The target, a thioredoxin family protein: MSFSYSMPTVTLILYTRKDCHLCEDMHYQLQELQRDYRFEIDLRDVDAHPDWTSAYSDKVPLLLAGSDEICRYFLDLEALKEHVLS

The starting binder, a 91-residue helical minibinder: NPATEDDIEFFLAMVEAVERYEEDGDTSILKYLLDYFKRNPRKAMRRLRLGFRELVREAEELGDREAIRRLVRRRQAFYSALARVERRRRQ

The predicted pose of the binder on its target:
């Protein structure tokens, strides 16, 4: 009830790697899109944890909403819009 | 880093790739560019960024704000198209 007039902001997980130009570009595009869409970015370095390295190292940049993959390598705006409110 | 004519040509190839895909469903240029991006991600991103930036600068000198909007839309359409082609290849 206390949230009946606002929705919680979705947090998207972005798995990245240092020295990854595709990762930097997707992160930059997401930051620009935050002007038009309400979401937060949980930026994660795949090399910070062995479990992430094992699961995701060949898939970065990888954008997730919970357990749902939105896109990898290149930003898919239409897929992103299906997960976020403007 | 300053843009070269090669960087501008790369961005225009990207625009052509999107146009062929949108008009005819032809993914041949997109597939080539996808392979180039995967093999040479640092170089491909630099070329795309520099080419985009130079074309925006040229549009700004002419006061052509609609050209800037078109460039932005084309780049986003390109990324979305690449994402879809890449996903299809994985399936």
């Amino acid at each position: 009830m206390s949230f009946s007039y606002s929705m919680p902001t979705v947090t998207l997980i972005l798995y990245t790697r240092k020295d990854c130009h595709l990762c930097e570009d997707m992160h930059y595009q997401l930051q620009e899109l935050q002007r038009d869409y309400r979401f937060e970015i949980d930026l994660r370095d795949v090399d910070a944890h062995p479990d992430w390295t094992s699961a995701y190292s060949d898939k970065v940049p990888l954008l997730l909403a919970g357990s749902d993959e939105i896109c990898r390598y290149f930003l898919d705006l239409e897929a992103l819009k299906e997960h976020v409110l403007s | 880093n300053p843009a070269t004519e090669d960087d501008i040509e790369f961005f225009l190839a990207m625009v052509e790739a999107v146009e062929r895909y949108e008009e005819d469903g032809d993914t041949s240029i997109l597939k080539y560019l996808l392979d180039y991006f995967k093999r040479n991600p640092r170089k491909a991103m630099r070329r795309l960024r520099l080419g985009f930036r130079e074309l925006v600068r040229e549009a700004e000198e002419l006061g052509d704000r609609e050209a800037i909007r078109r460039l932005v839309r084309r780049r986003q359409a390109f990324y979305s198209a690449l994402a879809r082609v890449e996903r299809r290849r994985r399936q």

The binder's second, third and fourth helices sat against one face of the target. At the centre was the target's Phe74, in a loop running from Tyr73 to Asp76. On one side lay target helix residues His21, Leu22, Asp25, Gln29, Glu32 and Leu33. On the other were strand residues Glu69 to Arg72, and beyond the loop came Leu77 and Glu78. So the site offered a greasy middle with charge around it, much of it negative.

At the start, binder residues Leu34, Phe37, Tyr79, Leu82 and Ala83 surrounded Phe74, while Arg87 and Arg90 paired with the target's Asp76 and Glu69. Keep in mind that every structure and every binding result here was computed; none was measured at the bench.

## Step 1: F37W and R84Y

Our calculations indicated that F37W with R84Y strongly disfavored complex formation with the target. The starting design remained the current lead. Phe37, on the binder's second helix, had packed against the target's Phe74. Trp37 kept that contact and also reached Leu22. Arg84, on the fourth helix, had only grazed Asp76 and Glu78, and Tyr84 made no lasting contact. Meanwhile the binder's Tyr79 lost its packing on Phe74. Perhaps the bulkier Trp37 disturbed the arrangement around that ring, though the pair can't be separated.

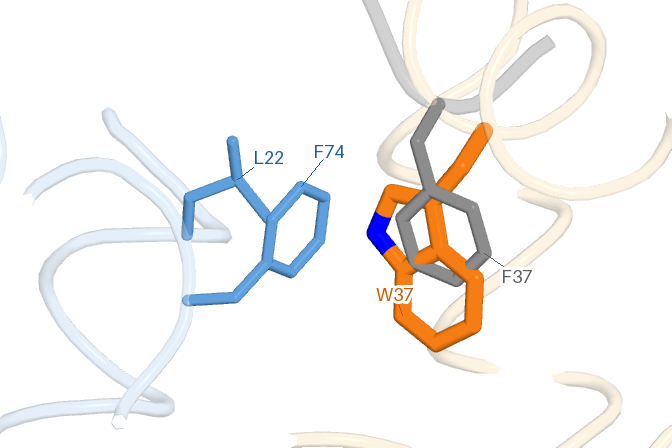
Close-up of F37W beside the target's Leu22 and Phe74, with the old side chain in gray, the new one in orange and the target's residues in blue. Each close-up shows one of several predicted models, with close polar atoms joined by dashes; the text follows the consensus of the predictions, so the two can differ.

## Step 2: R42H and Q76L

Here's what R42H with Q76L did to this binder: it was predicted to lower affinity by a wide margin, so the current lead stayed put. Arg42, on the third helix, had hydrogen-bonded to the target's His21 and packed on it. Gln76, on the fourth, had used its side chain to hydrogen-bond the backbone of Leu75 while resting on Leu77. The model gave no trustworthy placement for either new side chain. One likely factor is that leucine's side chain can't form the hydrogen bond that Gln76 had made.

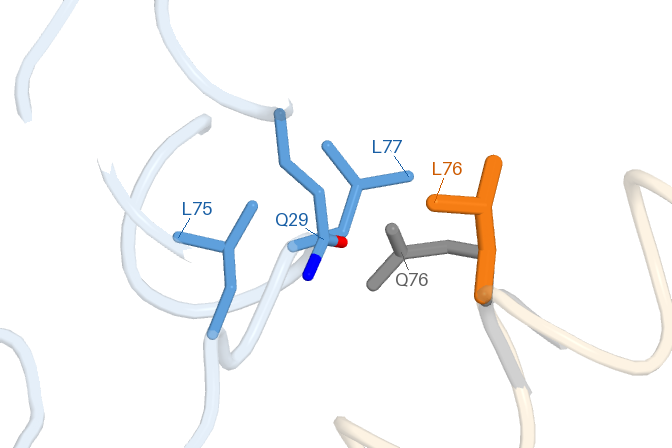
Close-up of Q76L, laid onto the earlier design's pose, with the target's Gln29, Leu75 and Leu77.

## Step 3: R42K and R84H

With R42K and R84H, the binder was expected to bind about as tightly as before. Neither replacement was carried forward. Lys42 still packed on the target's His21 but lost arginine's hydrogen bond. On the fourth helix, His84 gained a hydrogen bond to Asp76, where Arg84 had made only slight contact. The gain may have offset the loss, but the pair was only tested together.

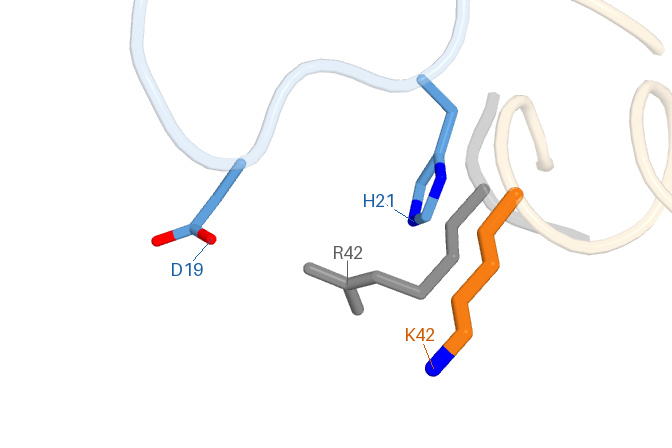
Close-up of R42K with the target's Asp19 and His21.

## Step 4: L82Y and E86D

Our calculations indicated that L82Y with E86D strongly disfavored complex formation with the target, and the current lead was unchanged. Both positions are on the fourth helix. Leu82 had packed on the target's Phe74, and Glu86 on Tyr73. Neither new side chain could be placed with confidence. Tyrosine is larger and more polar than leucine, which may have suited the space beside Phe74 poorly; aspartate keeps glutamate's charge on a shorter chain. The share of each in the loss is unknown.

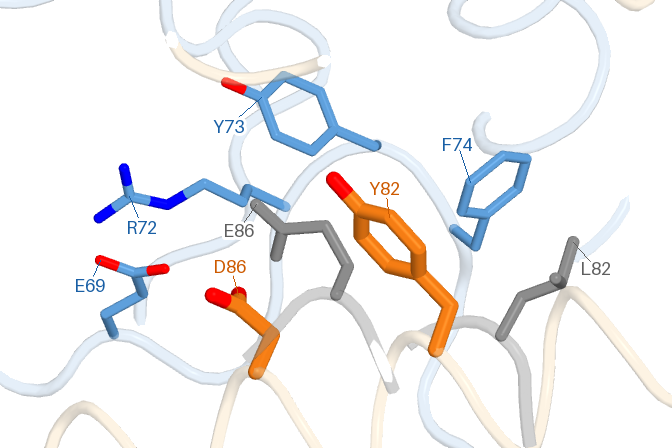
Close-up of L82Y and E86D with the target's Glu69, Arg72, Tyr73 and Phe74.

## Step 5: F37L, R87H and R90H

Here's what F37L, R87H and R90H did together: they were predicted to lower affinity by a wide margin. None was kept. Phe37 had packed on the target's Phe74. Arg87 had formed a salt bridge with Asp76 and a side-chain hydrogen bond to the backbone of Ile70. Arg90 had paired with Glu69 and packed on Arg72, despite the like charge. The new contacts couldn't be read reliably. A plausible reason is weaker charge pairing, since histidine is often neutral where arginine is positive, but F37L may have contributed too.

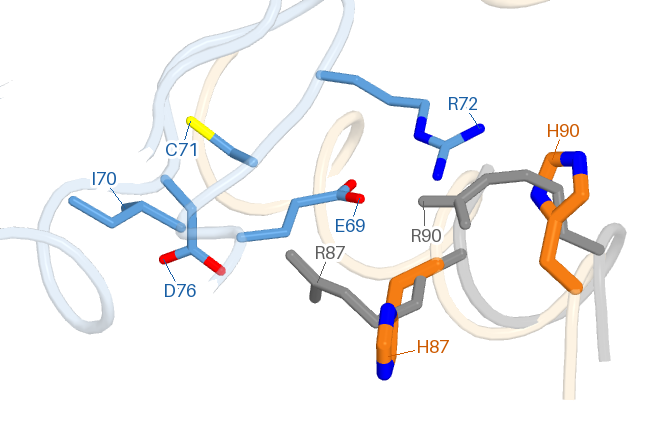
Close-up of R87H and R90H with the target's Glu69, Ile70, Cys71, Arg72 and Asp76.

## Step 6: R42K and Q76H

With R42K and Q76H, the binder was expected to bind more tightly, and both replacements entered the current lead. Lys42 again packed on the target's His21 without the hydrogen bond. His76 kept its packing on Leu77 and exchanged the old bond to Leu75's backbone for one to Gln29. Nearby, the binder's Ser80 began packing on Asp76. Since R42K had also appeared in the neutral pair of step 3, His76 is the likelier source of the gain, though that isn't proof. Histidine can both hydrogen-bond and pack, which fits its two contacts here.

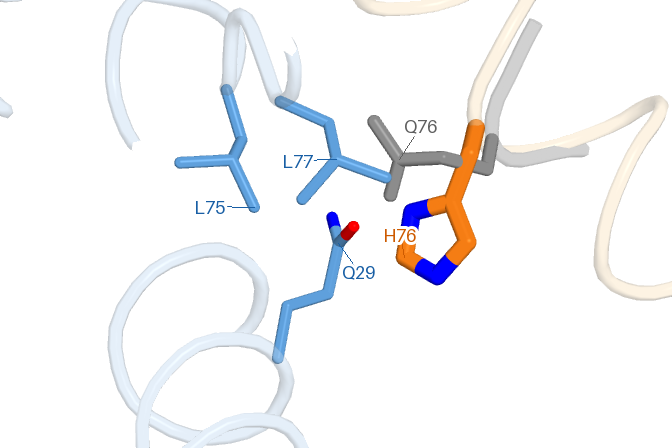
Close-up of Q76H with the target's Gln29, Leu75 and Leu77.

## Step 7: D6E and M45V

Our calculations indicated that D6E with M45V favored complex formation with the target, and both joined the current lead. Residue 6, on the first helix, had no steady contact with the target before or after. On the third helix, Met45 had touched His21, Leu22 and Asp25; the smaller Val45 kept only Asp25. Elsewhere, the binder's Arg75 gained a salt bridge with Glu32. That new charge pair may have helped make up for the lost packing, but the contacts don't show which replacement brought it about.

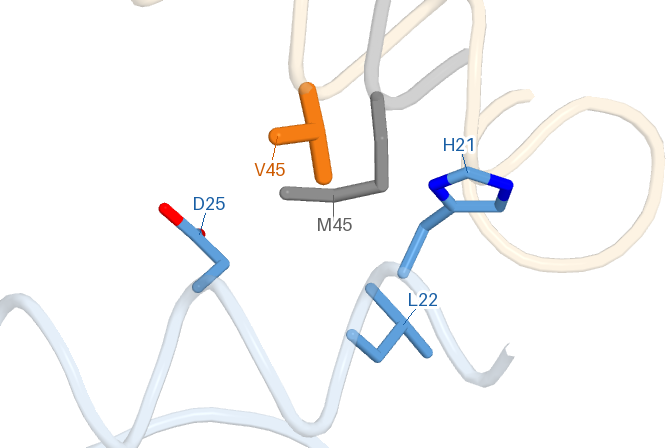
Close-up of M45V with the target's His21, Leu22 and Asp25.

## Step 8: L82Y and R87D

Here's what L82Y with R87D did to this binder: it was predicted to lower affinity by a wide margin, and the current lead held. Leu82 had been packing on the target's Phe74, and Arg87 had been paired with Asp76. Neither replacement settled into a reliable pose. R87D put a negative side chain where a positive one had met the negative Asp76, so repulsion is a reasonable suspect. L82Y had now appeared in two strongly unfavorable pairs, with a different partner each time.

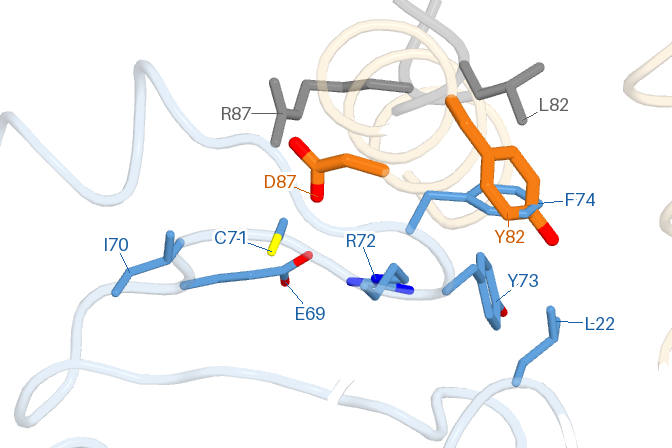
Close-up of R87D and L82Y, laid onto the earlier design's pose, with the target's Leu22, Glu69, Ile70, Cys71, Arg72, Tyr73 and Phe74.

## Step 9: Y79I and L82A

With Y79I and L82A, the binder was expected to bind far less tightly. Neither was carried forward. Tyr79, on the fourth helix, had hydrogen-bonded to the target's Asp25 and packed on Gln29 and Phe74. Leu82 had packed on Phe74 as well. The replacements' own contacts were too uncertain to interpret. Isoleucine's side chain can't hydrogen-bond to Asp25, and alanine offers Phe74 much less surface than leucine; either or both could lie behind the result.

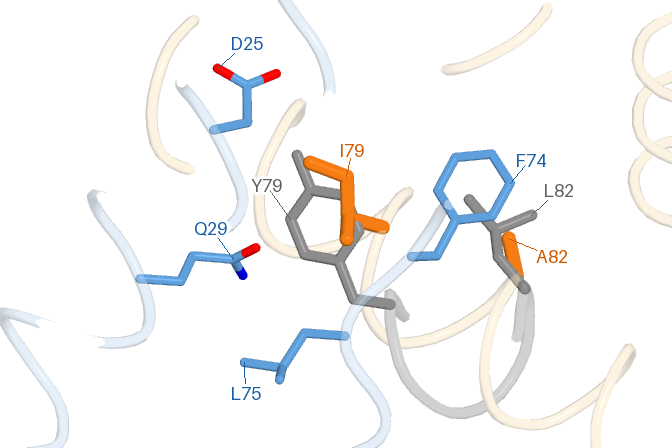
Close-up of Y79I and L82A with the target's Asp25, Gln29, Phe74 and Leu75.

## Step 10: F37Y and A83R

Our calculations indicated that F37Y with A83R strongly disfavored complex formation with the target, leaving the current lead as it was. Phe37 and Ala83, from the second and fourth helices, had both packed on the target's Phe74. Neither new side chain had a dependable position. Arginine is far larger than alanine, so crowding at position 83 is a natural guess, but F37Y also added a polar hydroxyl near the same ring.

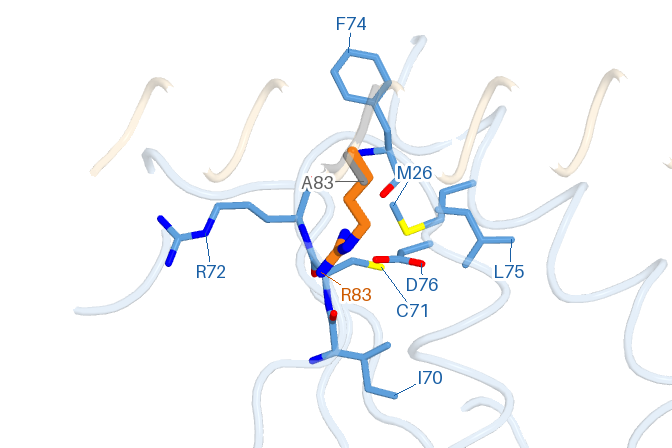
Close-up of A83R, laid onto the earlier design's pose, with the target's Met26, Ile70, Cys71, Arg72, Phe74, Leu75 and Asp76.

## Step 11: M14A and L34Y

Here's what M14A with L34Y did to this binder: it was predicted to raise affinity, and both replacements were kept. Residue 14, on the first helix, had no steady target contact either way. On the second helix, Tyr34 packed on the target's Phe74 just as Leu34 had. The binder's Lys38 also came to rest on Phe74, and Glu86 on Arg72, while Arg84 lost a salt bridge with Asp76. An aromatic ring facing Phe74 may have been the benefit, though M14A can't be ruled out.

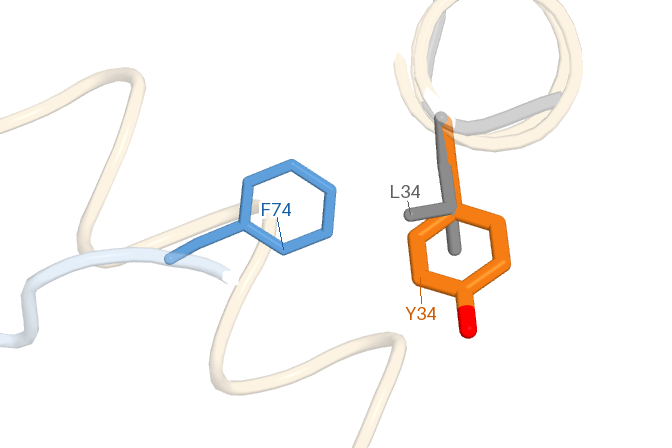
Close-up of L34Y with the target's Phe74.

## Step 12: R49D, Y79K and E86V

With R49D, Y79K and E86V, the binder was expected to bind far less tightly, and the current lead stayed in place. Arg49, on the third helix, had made only marginal contact with the target's Asp25. Tyr79 had hydrogen-bonded to Asp25 and packed on Gln29 and Phe74, while Glu86 had packed on Arg72 and Tyr73. None of the new side chains was placed confidently. Lysine lacks tyrosine's ring, so lost packing at position 79 may be part of the story, but three changes came at once.

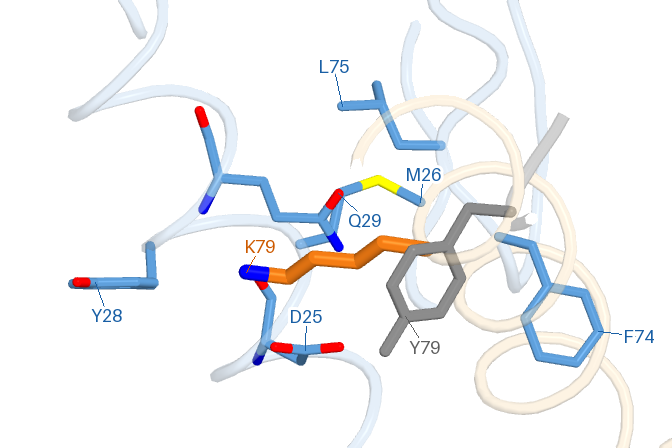
Close-up of Y79K, laid onto the earlier design's pose, with the target's Asp25, Met26, Tyr28, Gln29, Phe74 and Leu75.

## Step 13: K38M, R47S and V72I

Our calculations indicated that K38M, R47S and V72I together favored complex formation with the target, and all three entered the current lead. On the second helix, Lys38 had packed on the target's Phe74; Met38 covered both Phe74 and Tyr73. Residues 47 and 72, on the third and fourth helices, made no steady contact before or after. The binder's Ser80 gained a hydrogen bond to Asp76, and Glu86 a salt bridge with Arg72, despite sitting near the like-charged Glu69. Methionine's greasy side chain suits two aromatic neighbors, but the gain belongs to the trio.

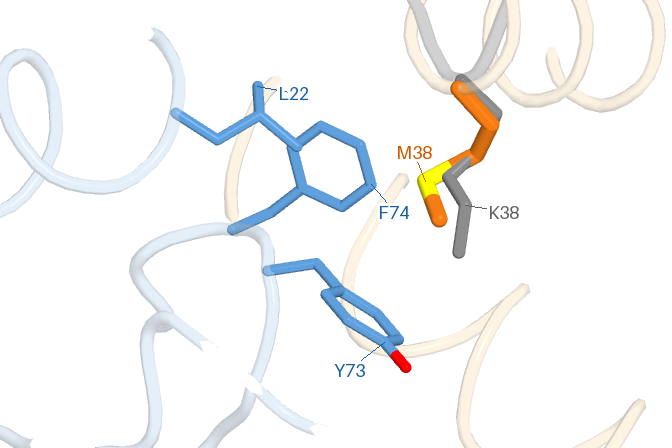
Close-up of K38M with the target's Leu22, Tyr73 and Phe74.

## Step 14: L82I and R84I

Here's what L82I with R84I did to this binder: it was predicted to lower affinity by a wide margin, so neither was adopted. Ile82 still packed on the target's Phe74, as Leu82 had, and residue 84 had no steady contact in either version. The losses were nearby on the same helix: His76 left Leu33, and Ser80 lost both its backbone-to-backbone hydrogen bond with Leu75 and its bond to Asp76. The differently branched isoleucine may have shifted the helix slightly, but the contacts don't settle it.

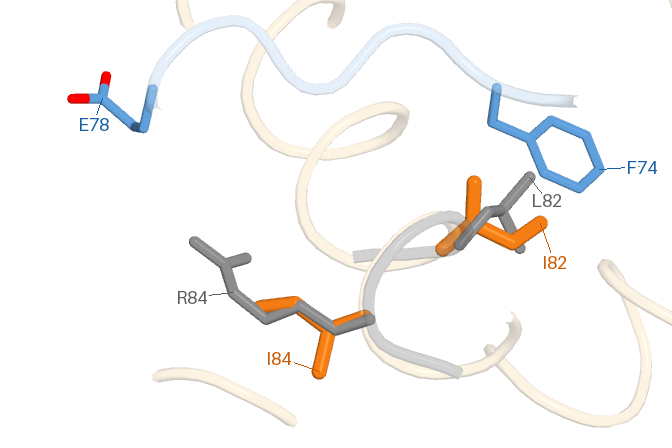
Close-up of L82I and R84I with the target's Phe74 and Glu78.

## Step 15: P41E, A83M and E86Y

With P41E, A83M and E86Y, the binder was expected to bind far less tightly. The current lead was retained. On the third helix, Glu41 still packed on the target's Leu22, as Pro41 had. Met83 gave up Phe74 for Cys71 and Arg72, keeping Asp76. Tyr86 hydrogen-bonded to Arg72 but lost glutamate's salt bridge with it. The binder's Ser80 also let go of Asp76, and Met38 of Tyr73. Methionine's extra bulk at position 83 may have forced some of this rearrangement, even as Val45 gained contacts with His21 and Leu22.

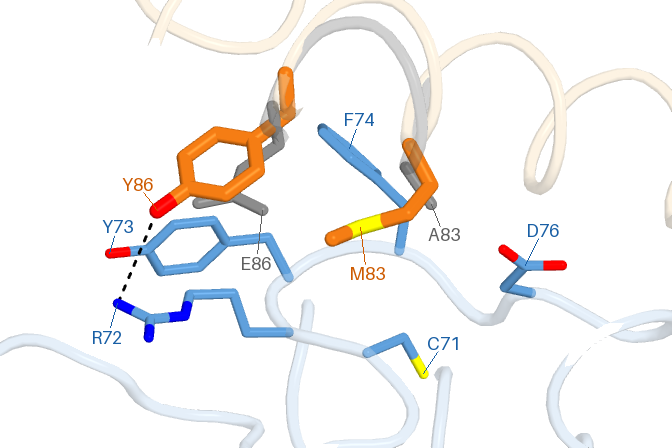
Close-up of A83M and E86Y with the target's Cys71, Arg72, Tyr73, Phe74 and Asp76.

## Step 16: K42R, R75F and Y79K

Our calculations indicated that K42R, R75F and Y79K together strongly disfavored complex formation with the target; none was carried forward. Lys42 had packed on the target's His21. Arg75, on the fourth helix, had formed salt bridges with Asp25 and Glu32, and Tyr79 had bonded to Asp25 and packed on Gln29 and Phe74. The new side chains had no reliable placement. Phenylalanine has no charge to offer two acidic partners, a likely part of the loss.

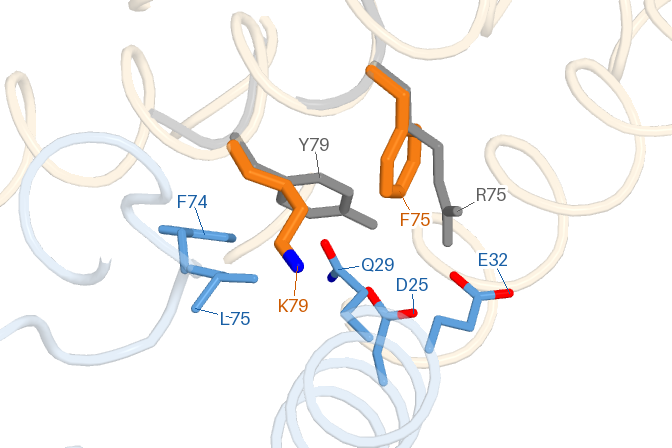
Close-up of Y79K and R75F, laid onto the earlier design's pose, with the target's Asp25, Gln29, Glu32, Phe74 and Leu75.

## Step 17: M38K and K42E

Here's what M38K with K42E did to this binder: it was predicted to leave affinity about unchanged, and neither replacement was adopted. Lys38 kept the target's Phe74 but lost Tyr73, while Glu42 packed on His21 as Lys42 had. The binder's Arg75 lost its salt bridge with Glu32, and Glu86 its salt bridge with Arg72. On contacts alone one might have expected a penalty, and nothing in them explains its absence.

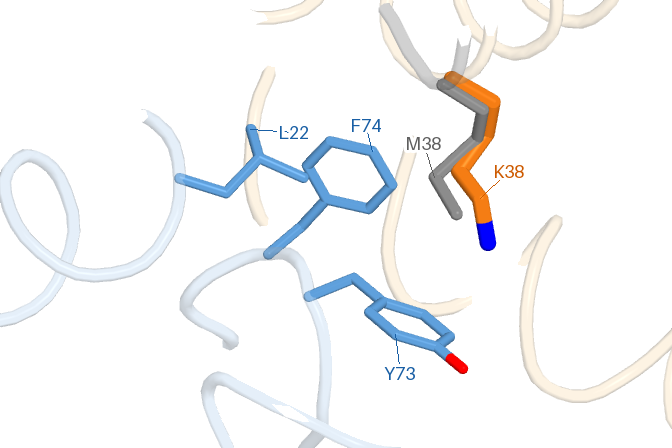
Close-up of M38K with the target's Leu22, Tyr73 and Phe74.

## The design that came through

The best design overall was the one reached at step 13, predicted to bind far better than the starting binder. It carried D6E, M14A, L34Y, K38M, R42K, M45V, R47S, V72I and Q76H.

The final binder: NPATEEDIEFFLAAVEAVERYEEDGDTSILKYLYDYFMRNPKKAVRSLRLGFRELVREAEELGDREAIRRLIRRRHAFYSALARVERRRRQ

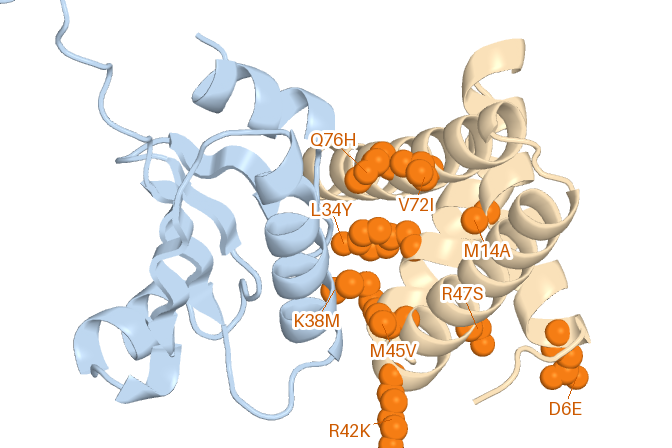
The whole final complex, with the target in pale blue, the binder in pale orange and the side chains that differ from the start shown as orange spheres.

## What this target wants from a binder

The predictions favored a snug, greasy surround for the target's Phe74. Binder position 82 called for leucine: tyrosine, alanine and isoleucine all appeared only in strongly unfavorable sets. Phenylalanine at 37 and small alanine at 83 also outlasted every alternative tried. Tyrosine at 34 looked promising, though it arrived with M14A. Tyrosine at 79, which both packed and hydrogen-bonded to Asp25, was lost only in sets that fared far worse.

Around that center, charge should complement the target. Arginines at 87 and 90 answered Asp76 and Glu69, and Arg75 answered Asp25 and Glu32. Glutamate at 86 could pair with Arg72, and its replacements, aspartate, valine and tyrosine, all came in losing sets. Histidine at 76 looked better than leucine, reaching Gln29 while packing on Leu77.

Other positions were more forgiving. Position 42 accepted lysine, and glutamate in one neutral pair; position 38 worked with methionine or lysine, so methionine's advantage is uncertain. Valine at 45 was acceptable, at least alongside D6E.

What to avoid, then, is bulk at 83, a reshaped side chain at 82, and neutral or negative replacements for the arginines facing acidic residues. Nearly all of this comes from replacements tested in company, so these are leanings to test one at a time, not settled rules.